Side-chain swaps in a nanobody against an Archangium lansinium PPC domain-containing protein

The target was a PPC domain-containing protein from Archangium lansinium.

Target sequence, possibly a single domain of the protein: MPSSASWGNTVTLVTGVDGWDDDVTHPFLLNGAALVDLSENVGLKIAVPEGATKLTVTTQGPTGTSRDPGDVDLYILNLKPPSTTKYTCKSEYVGIKQVCTITNPPPGSWYIQTYLTSGTYDVKATYE

Starting nanobody, numbered sequentially along the chain: EVQLVESGGGLVQAGGSLRLSCVASGIDLSDNAMAWYRQPPGNERDWVATISEESTSYADSVKGRFTVSRDNAKNTLYLQMNSLEPEDTATYYCWDNEDSIWGQGTLVTVSS

Predicted starting complex, target first:
Amino acid sequence: MPSSASWGNTVTLVTGVDGWDDDVTHPFLLNGAALVDLSENVGLKIAVPEGATKLTVTTQGPTGTSRDPGDVDLYILNLKPPSTTKYTCKSEYVGIKQVCTITNPPPGSWYIQTYLTSGTYDVKATYE
Amino acid sequence: EVQLVESGGGLVQAGGSLRLSCVASGIDLSDNAMAWYRQPPGNERDWVATISEESTSYADSVKGRFTVSRDNAKNTLYLQMNSLEPEDTATYYCWDNEDSIWGQGTLVTVSS
């Protein structure tokens, strides 16, 4: 069961092919939090405060190494859900481990979308 | 070729005003989240303002003095800078968040 943001809002985990088309509330991650053991696509958000110098979003598998089995792609965008053609950062390397890093990110909601081809993965977002 | 080109920078006395423009070519800026950043001499780029489809937001240091806007018919993003201070001296960049594109920058120098 993916964890929800601890700030008290009602959270609906968006799963399935597009995650964003269903008019559902996308869950927020708290800074440094992860959703683990994911076996579907997810759409998530993280609220980045003014003054953050770096935002890092990662996916990884059970060992946390690039050799974990499976394949997932990662896309992120500020203020709107990303797509395969609209994103601030994408990471589509073969495998489960993907990383997006944004230096001096604009504040506000950062949307995170994954596309899972196979395997299981965790997703984590951290700003500093 | 996709480009963002800033203009309108220059030398201005403290208390003065400038309006910066960012003209896009090769892409349509309509409804894109766009931002202005600035890089003071010898420092990192700092976020200044963001405009999205229906909202604007500003860094605390410029709130009330700067206004971001856009003209979709001209494919242009603007930054109106009023009550300028020497601390506003920087190269100003526009940024297309959704296409990950930066402009070349325009220098603003505020003298005391």

All structures described here, and every gain, loss or lack of change in binding, were computed rather than measured.

The first variant made the swap A59→T in CDR2 of the starting nanobody, which served as the initial reference. Predicted binding was reduced. Alanine had only grazed the target's E50, whereas threonine formed a hydrogen bond to it. The contacts did not explain the loss, but they showed that an extra hydrogen bond need not improve a design.

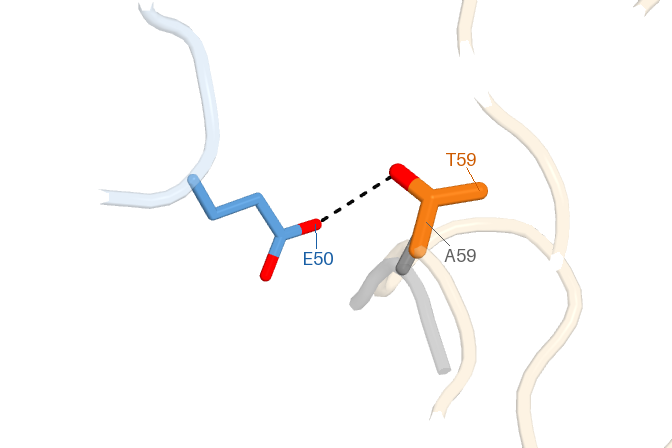
A59→T beside target E50, with the old side chain in gray, the new one in orange and the target residue in blue. Throughout, dashed lines are the polar contacts of just the one model drawn; the text follows the consensus of the predictions, so the two can differ.

Two CDR3 swaps came together next, W95→V and S100→Y, and predicted affinity fell steeply. In the reference, the tryptophan lay against target T88 and P106, and the serine hydrogen-bonded to the backbone of T88. The variant could not be placed reliably on the target. Either removing a broad ring or crowding the serine's site could have been responsible.

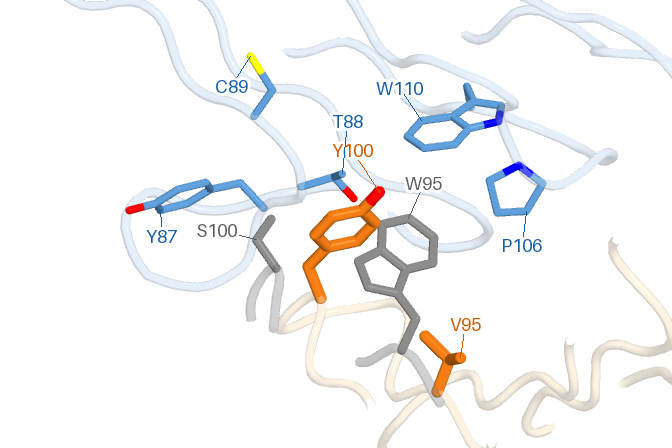
W95→V and S100→Y with target Y87, T88, C89, P106 and W110.

T50→V, in CDR2, was predicted to be strongly deleterious. The threonine had made only marginal contact with target L79 and P106, and no dependable binding arrangement emerged with valine. The two side chains are nearly the same size, so the hydroxyl may have mattered, although the contacts showed no role for it.

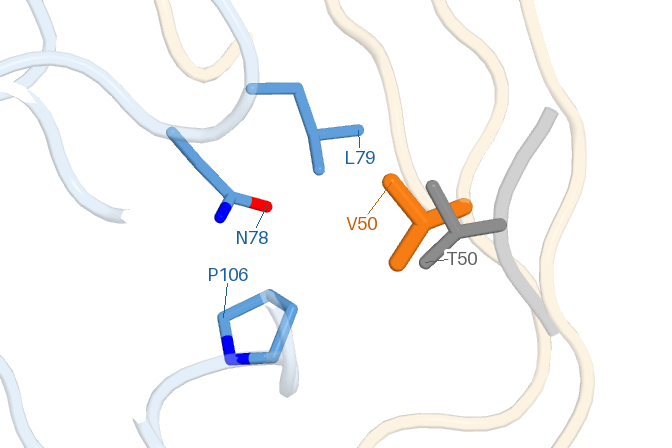
T50→V near target N78, L79 and P106.

With N32→H in CDR1, predicted binding was reduced. The asparagine had sat just within reach of target K80 and K86, while the histidine variant's placement was uncertain. A bulkier ring may have fitted poorly beside these lysines, but such faint starting contacts offered little evidence.

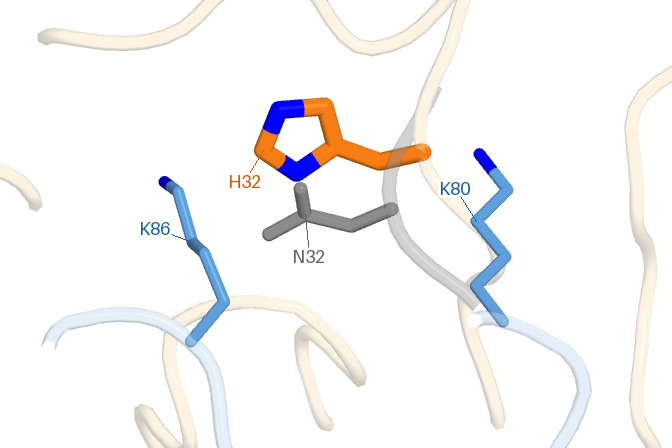
N32→H alongside target K80 and K86.

The CDR2 swap Y58→R left predicted binding essentially unchanged. Tyrosine and arginine both only skimmed target E50, although the nanobody's D60 now rested against that glutamate. The new positive charge formed no salt bridge, which suggested that this side chain lay too far out to contribute. The starting design remained the reference.

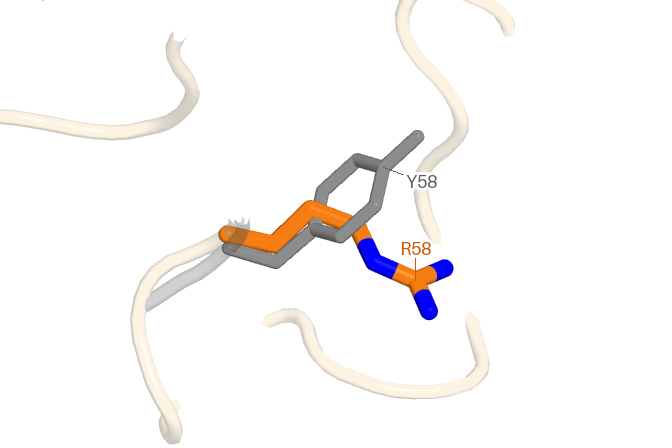
Y58→R, with no target residue close enough to be drawn.

Shortening an acidic CDR3 side chain by E98→D improved predicted binding, and this variant became the reference. Glutamate had leaned on target L77, formed a salt bridge with K80 and shared a backbone hydrogen bond with Y87. Aspartate kept only the salt bridge, but also packed against K80. Elsewhere, nanobody Y37 lost its hydrogen bond to target N104, and nanobody W95 and N97 lost contacts with target T88. A snugger fit between the shorter acid and the lysine may have outweighed these losses.

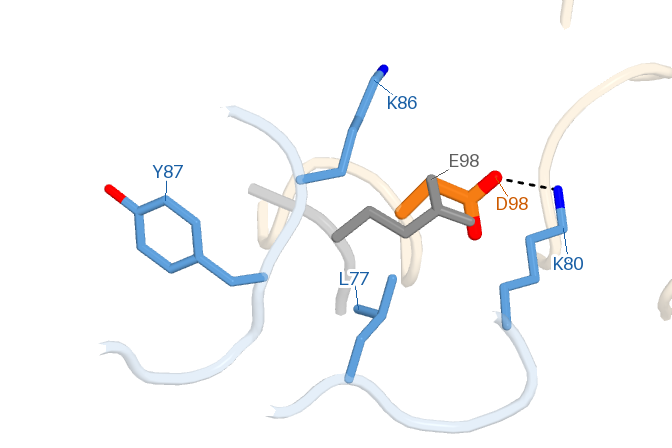
E98→D among target L77, K80, K86 and Y87.

Predicted affinity fell when N97→G removed the neighboring CDR3 side chain. Asparagine had packed against target N78 and hydrogen-bonded to its backbone. With glycine, the nanobody shifted and bonded through its backbone to target T88. Its Y37 and R45 gained hydrogen bonds to target N104, and its W95 regained contact with T88, but the salt bridges from D98 to target K80 and from D99 to target K86 broke. A side chain at position 97 probably helped hold the loop in register.

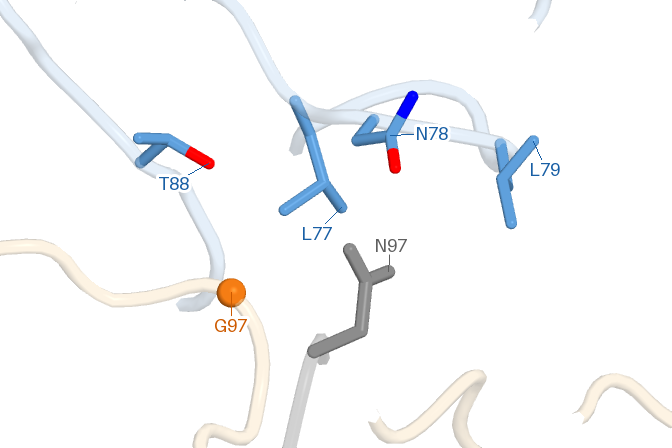
N97→G with target L77, N78, L79 and T88.

Combining D31→T in CDR1 with T50→K in CDR2 greatly reduced predicted binding. The reference had a backbone hydrogen bond from D31 to target K80, and its T50 just brushed target L79. No trustworthy complex was obtained for the pair. Both swaps made the nanobody more positive near a lysine-bearing surface, a plausible cause, though their effects could not be separated.

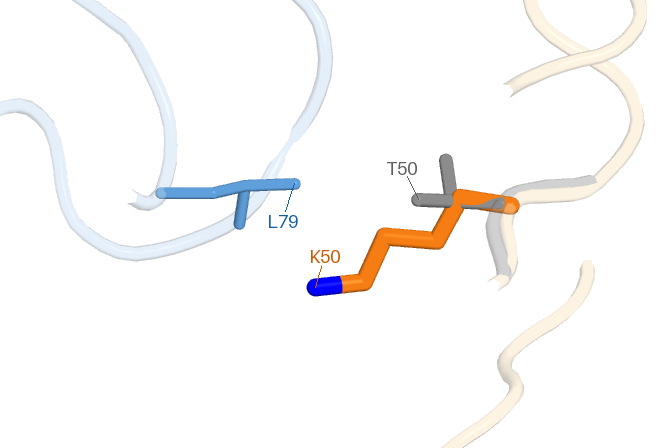
T50→K near target L79, with the variant overlaid on the reference pose.

The charge reversal D98→R in CDR3 was predicted to be highly deleterious. It removed the aspartate that had nestled against target K80 and paired with its charge, and the binding mode was no longer well defined. Replacing that attraction with repulsion from a long, positive side chain was the likely reason.

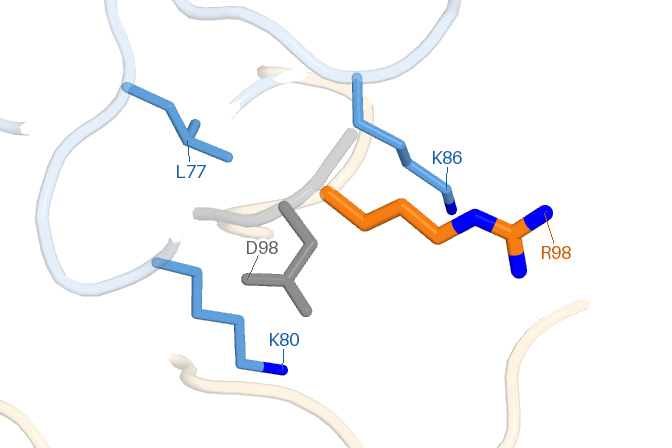
D98→R overlaid on the reference pose, with target L77, K80 and K86.

After N97→D in CDR3, predicted affinity fell sharply. Asparagine had lain against target N78 and bonded to its backbone, while the aspartate variant had no convincing placement. Aspartate has almost the same shape but lacks the amide's hydrogen-bond donor and is costly to shield from water. The site apparently did not tolerate a charge, even directly beside the useful acid at position 98.

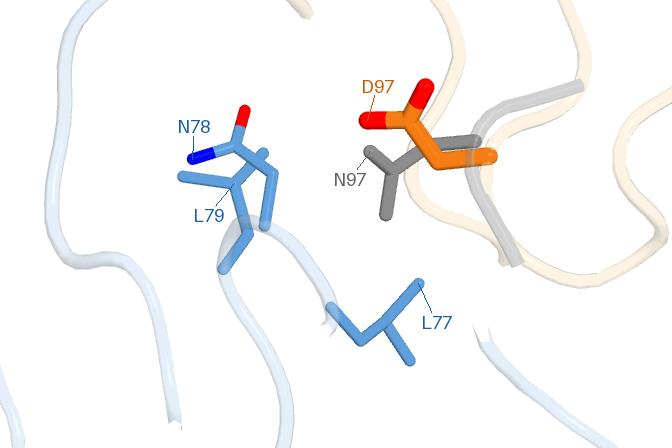
N97→D overlaid on the reference pose, with target L77, N78 and L79.

Back in CDR2, A59→K was predicted to be neutral and was not kept. Lysine reached far enough to lie against target E50, which alanine had scarcely touched, but it made no salt bridge. As at position 58, a positive charge near this glutamate brought no evident benefit.

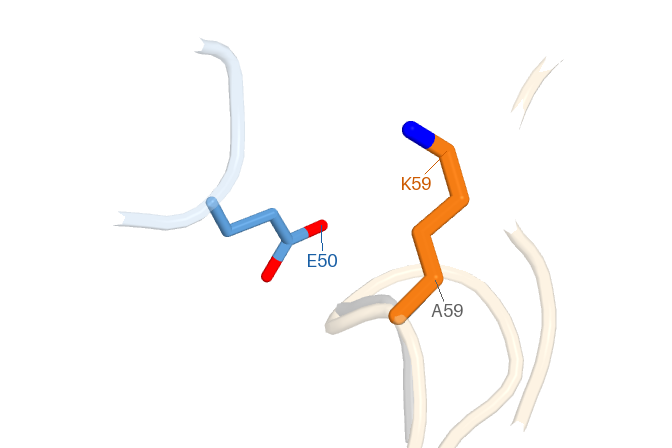
A59→K next to target E50.

Placing an aromatic ring in CDR3 with N97→Y reduced predicted binding. The asparagine's contacts with target N78 disappeared, and the nanobody adopted a different pose. Tyrosine packed against target T88 and P106, made a backbone hydrogen bond to T88 and bonded to the backbone of N104. The rigid ring may have been unable to fit the original site, so that its new contacts came at the cost of a better overall arrangement.

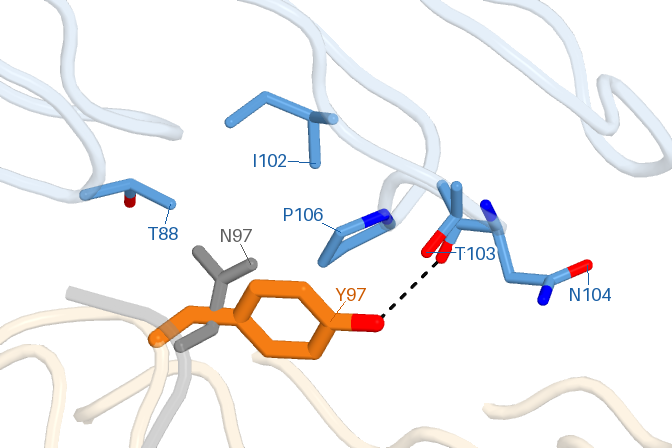
N97→Y with target T88, I102, T103, N104 and P106, the old nanobody overlaid on the new pose.

The next variant paired A33→V in CDR1 with D99→N in CDR3. Predicted affinity rose, and both swaps entered the reference. Valine settled against target L79 and K80, which alanine had hardly reached. Asparagine gave up the salt bridge to target K86 and only grazed T85, K86 and Y87. Nanobody N32 picked up a hydrogen bond to that lysine, and framework residues Y37 and R45 bonded to target N104. Meanwhile, nanobody D98 lost its packing against K80, and S100 its bond to the Y87 backbone. Better hydrophobic filling by valine was a reasonable explanation, but neither swap was tested alone.

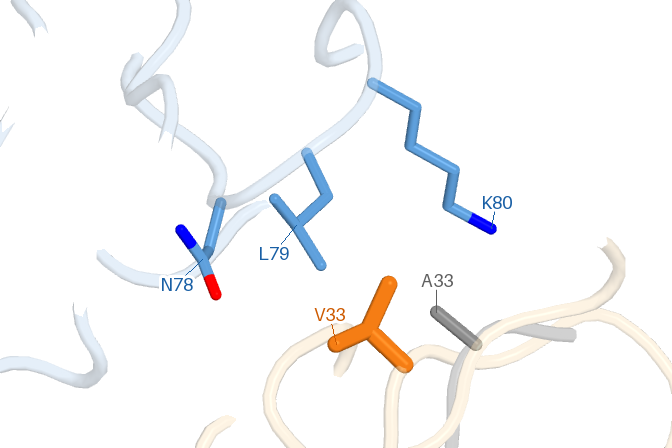
A33→V with target N78, L79 and K80.

N97→M in CDR3 was predicted to be beneficial and was carried forward. In the reference, asparagine had packed against target N78 and hydrogen-bonded to both N78 and T88. Methionine gave up the side-chain hydrogen bonds, held T88 through its backbone and extended the packing from N78 to target P106 and W110. The bond from nanobody N32 to target K86 was lost. A flexible, uncharged chain seemed to reach a nonpolar patch in a way that glycine, aspartate and tyrosine had not, although those were tested on an earlier reference.

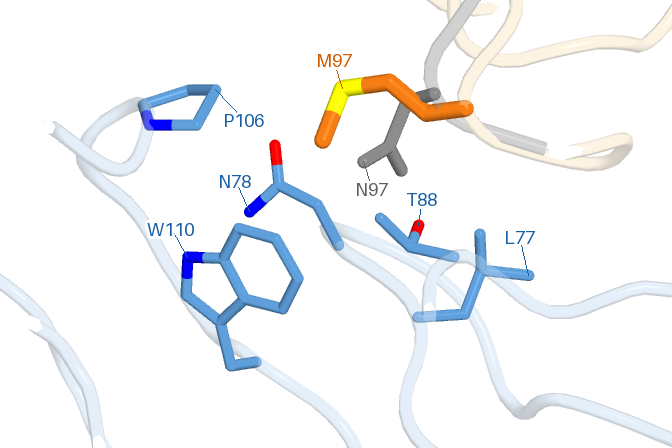
N97→M among target L77, N78, T88, P106 and W110.

On this reference, the CDR3 swap D98→G reduced predicted binding. Aspartate had by now been packing against target L77 and K86, forming the salt bridge with K80 and pairing backbones with Y87. Glycine retained only the backbone bond. Nanobody N32 and S100 gained hydrogen bonds to target K86 and Y87, respectively, while nanobody Y37 and S100 lost packing. The new bonds evidently did not make up for the missing acid.

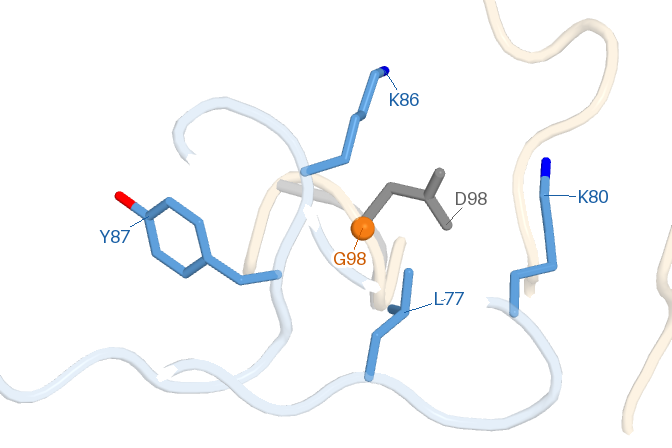
D98→G with target L77, K80, K86 and Y87.

Predicted affinity fell a long way with the adjacent CDR3 swaps D98→A and N99→F. The first removed the side chain that bridged to target K80, and the second put a large ring where asparagine had lightly touched target T85, K86 and Y87. The resulting complex was too uncertain to read. Losing the acid probably contributed, given the other swaps at position 98, but the phenylalanine's share was unknown.

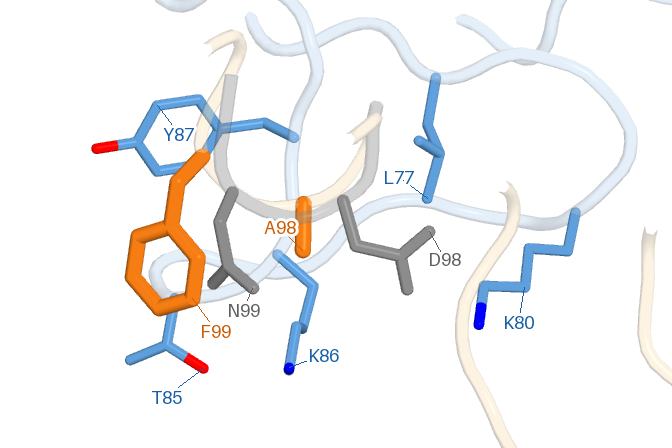
D98→A and N99→F overlaid on the reference pose, with target L77, K80, T85, K86 and Y87.

For S100→I in CDR3, the prediction was a large reduction in binding. Serine had sat against target T88 and hydrogen-bonded to its backbone, and the isoleucine variant found no well-supported position. A branched hydrocarbon cannot replace a hydroxyl's hydrogen bond, and it may also have been too bulky so near the target's strand.

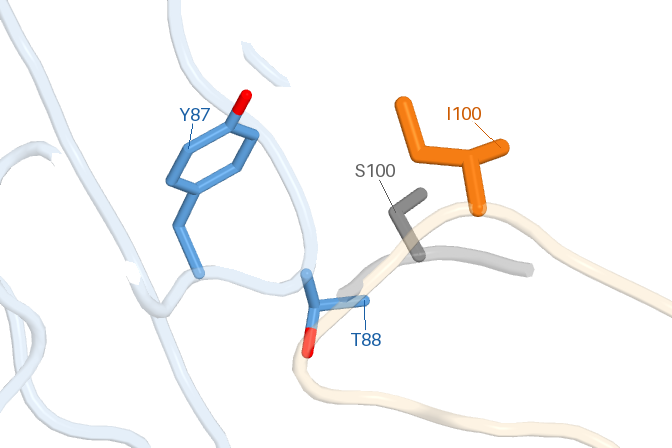
S100→I beside target Y87 and T88.

Predicted binding was about the same after N32→D in CDR1, so the reference stood. Where asparagine had only skirted target K80 and K86, aspartate formed a salt bridge with K86. The attraction may have done little more than repay the cost of drawing both charges away from water.

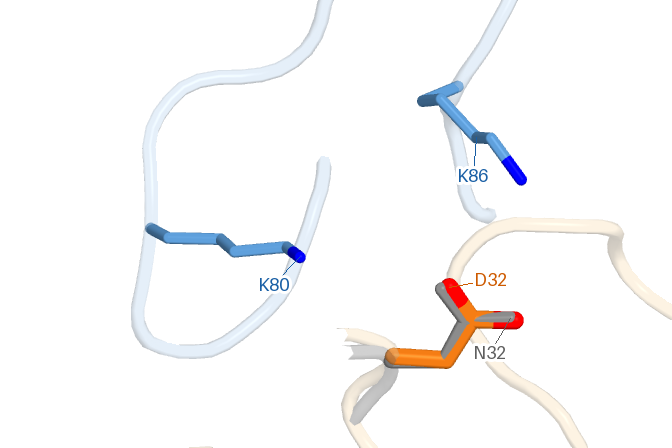
N32→D near target K80 and K86.

The CDR3 swap S100→E was predicted to be severely deleterious. Glutamate still rested against target T88 but lacked the serine's hydrogen bond to its backbone, and nanobody Y37 stopped packing against target N104. Together with the isoleucine and tyrosine variants, this suggested that the site needed a small hydrogen-bond donor.

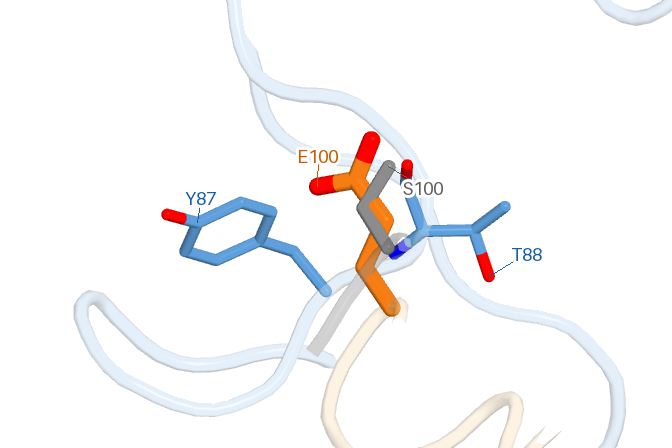
S100→E with target Y87 and T88.

The best design overall carried A33→V, N97→M, E98→D and D99→N. Its predicted binding was greatly improved over the start, and its interface was modelled with confidence.

Final sequence: EVQLVESGGGLVQAGGSLRLSCVASGIDLSDNVMAWYRQPPGNERDWVATISEESTSYADSVKGRFTVSRDNAKNTLYLQMNSLEPEDTATYYCWDMDNSIWGQGTLVTVSS

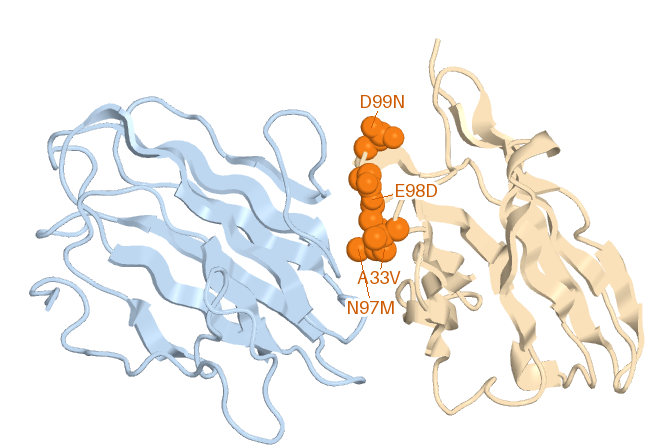
The whole final complex, with the target in pale blue, the nanobody in pale orange and the side chains that differ from the start as orange spheres.

Against this target, the predictions favored a CDR3 that paired its backbone with target Y87 and T88 and offered three distinct side chains. Position 97 did best with a flexible, nonpolar methionine reaching target N78, P106 and W110. Position 98 did best with a short acid facing target K80, and position 100 with a small serine bonding to the backbone of target T88. Valine at nanobody position 33, against target L79 and K80, was favored jointly with asparagine at 99.

Around that core, the favored design kept D31 bonded to target K80 and W95 against target T88. Its framework contributed too, with Y37 and W47 laying aromatic rings on the target's N104 to P107 loop and E44 and R45 bonding to N104, though none of these framework residues was varied.

The predictions argued against removing or reversing the charge at nanobody position 98, placing glycine, aspartate or tyrosine at 97, enlarging S100 or replacing T50. Histidine at 32 and threonine at 59 were also disfavored, and complementary charges at the peripheral positions 32, 58 and 59 brought no predicted gain.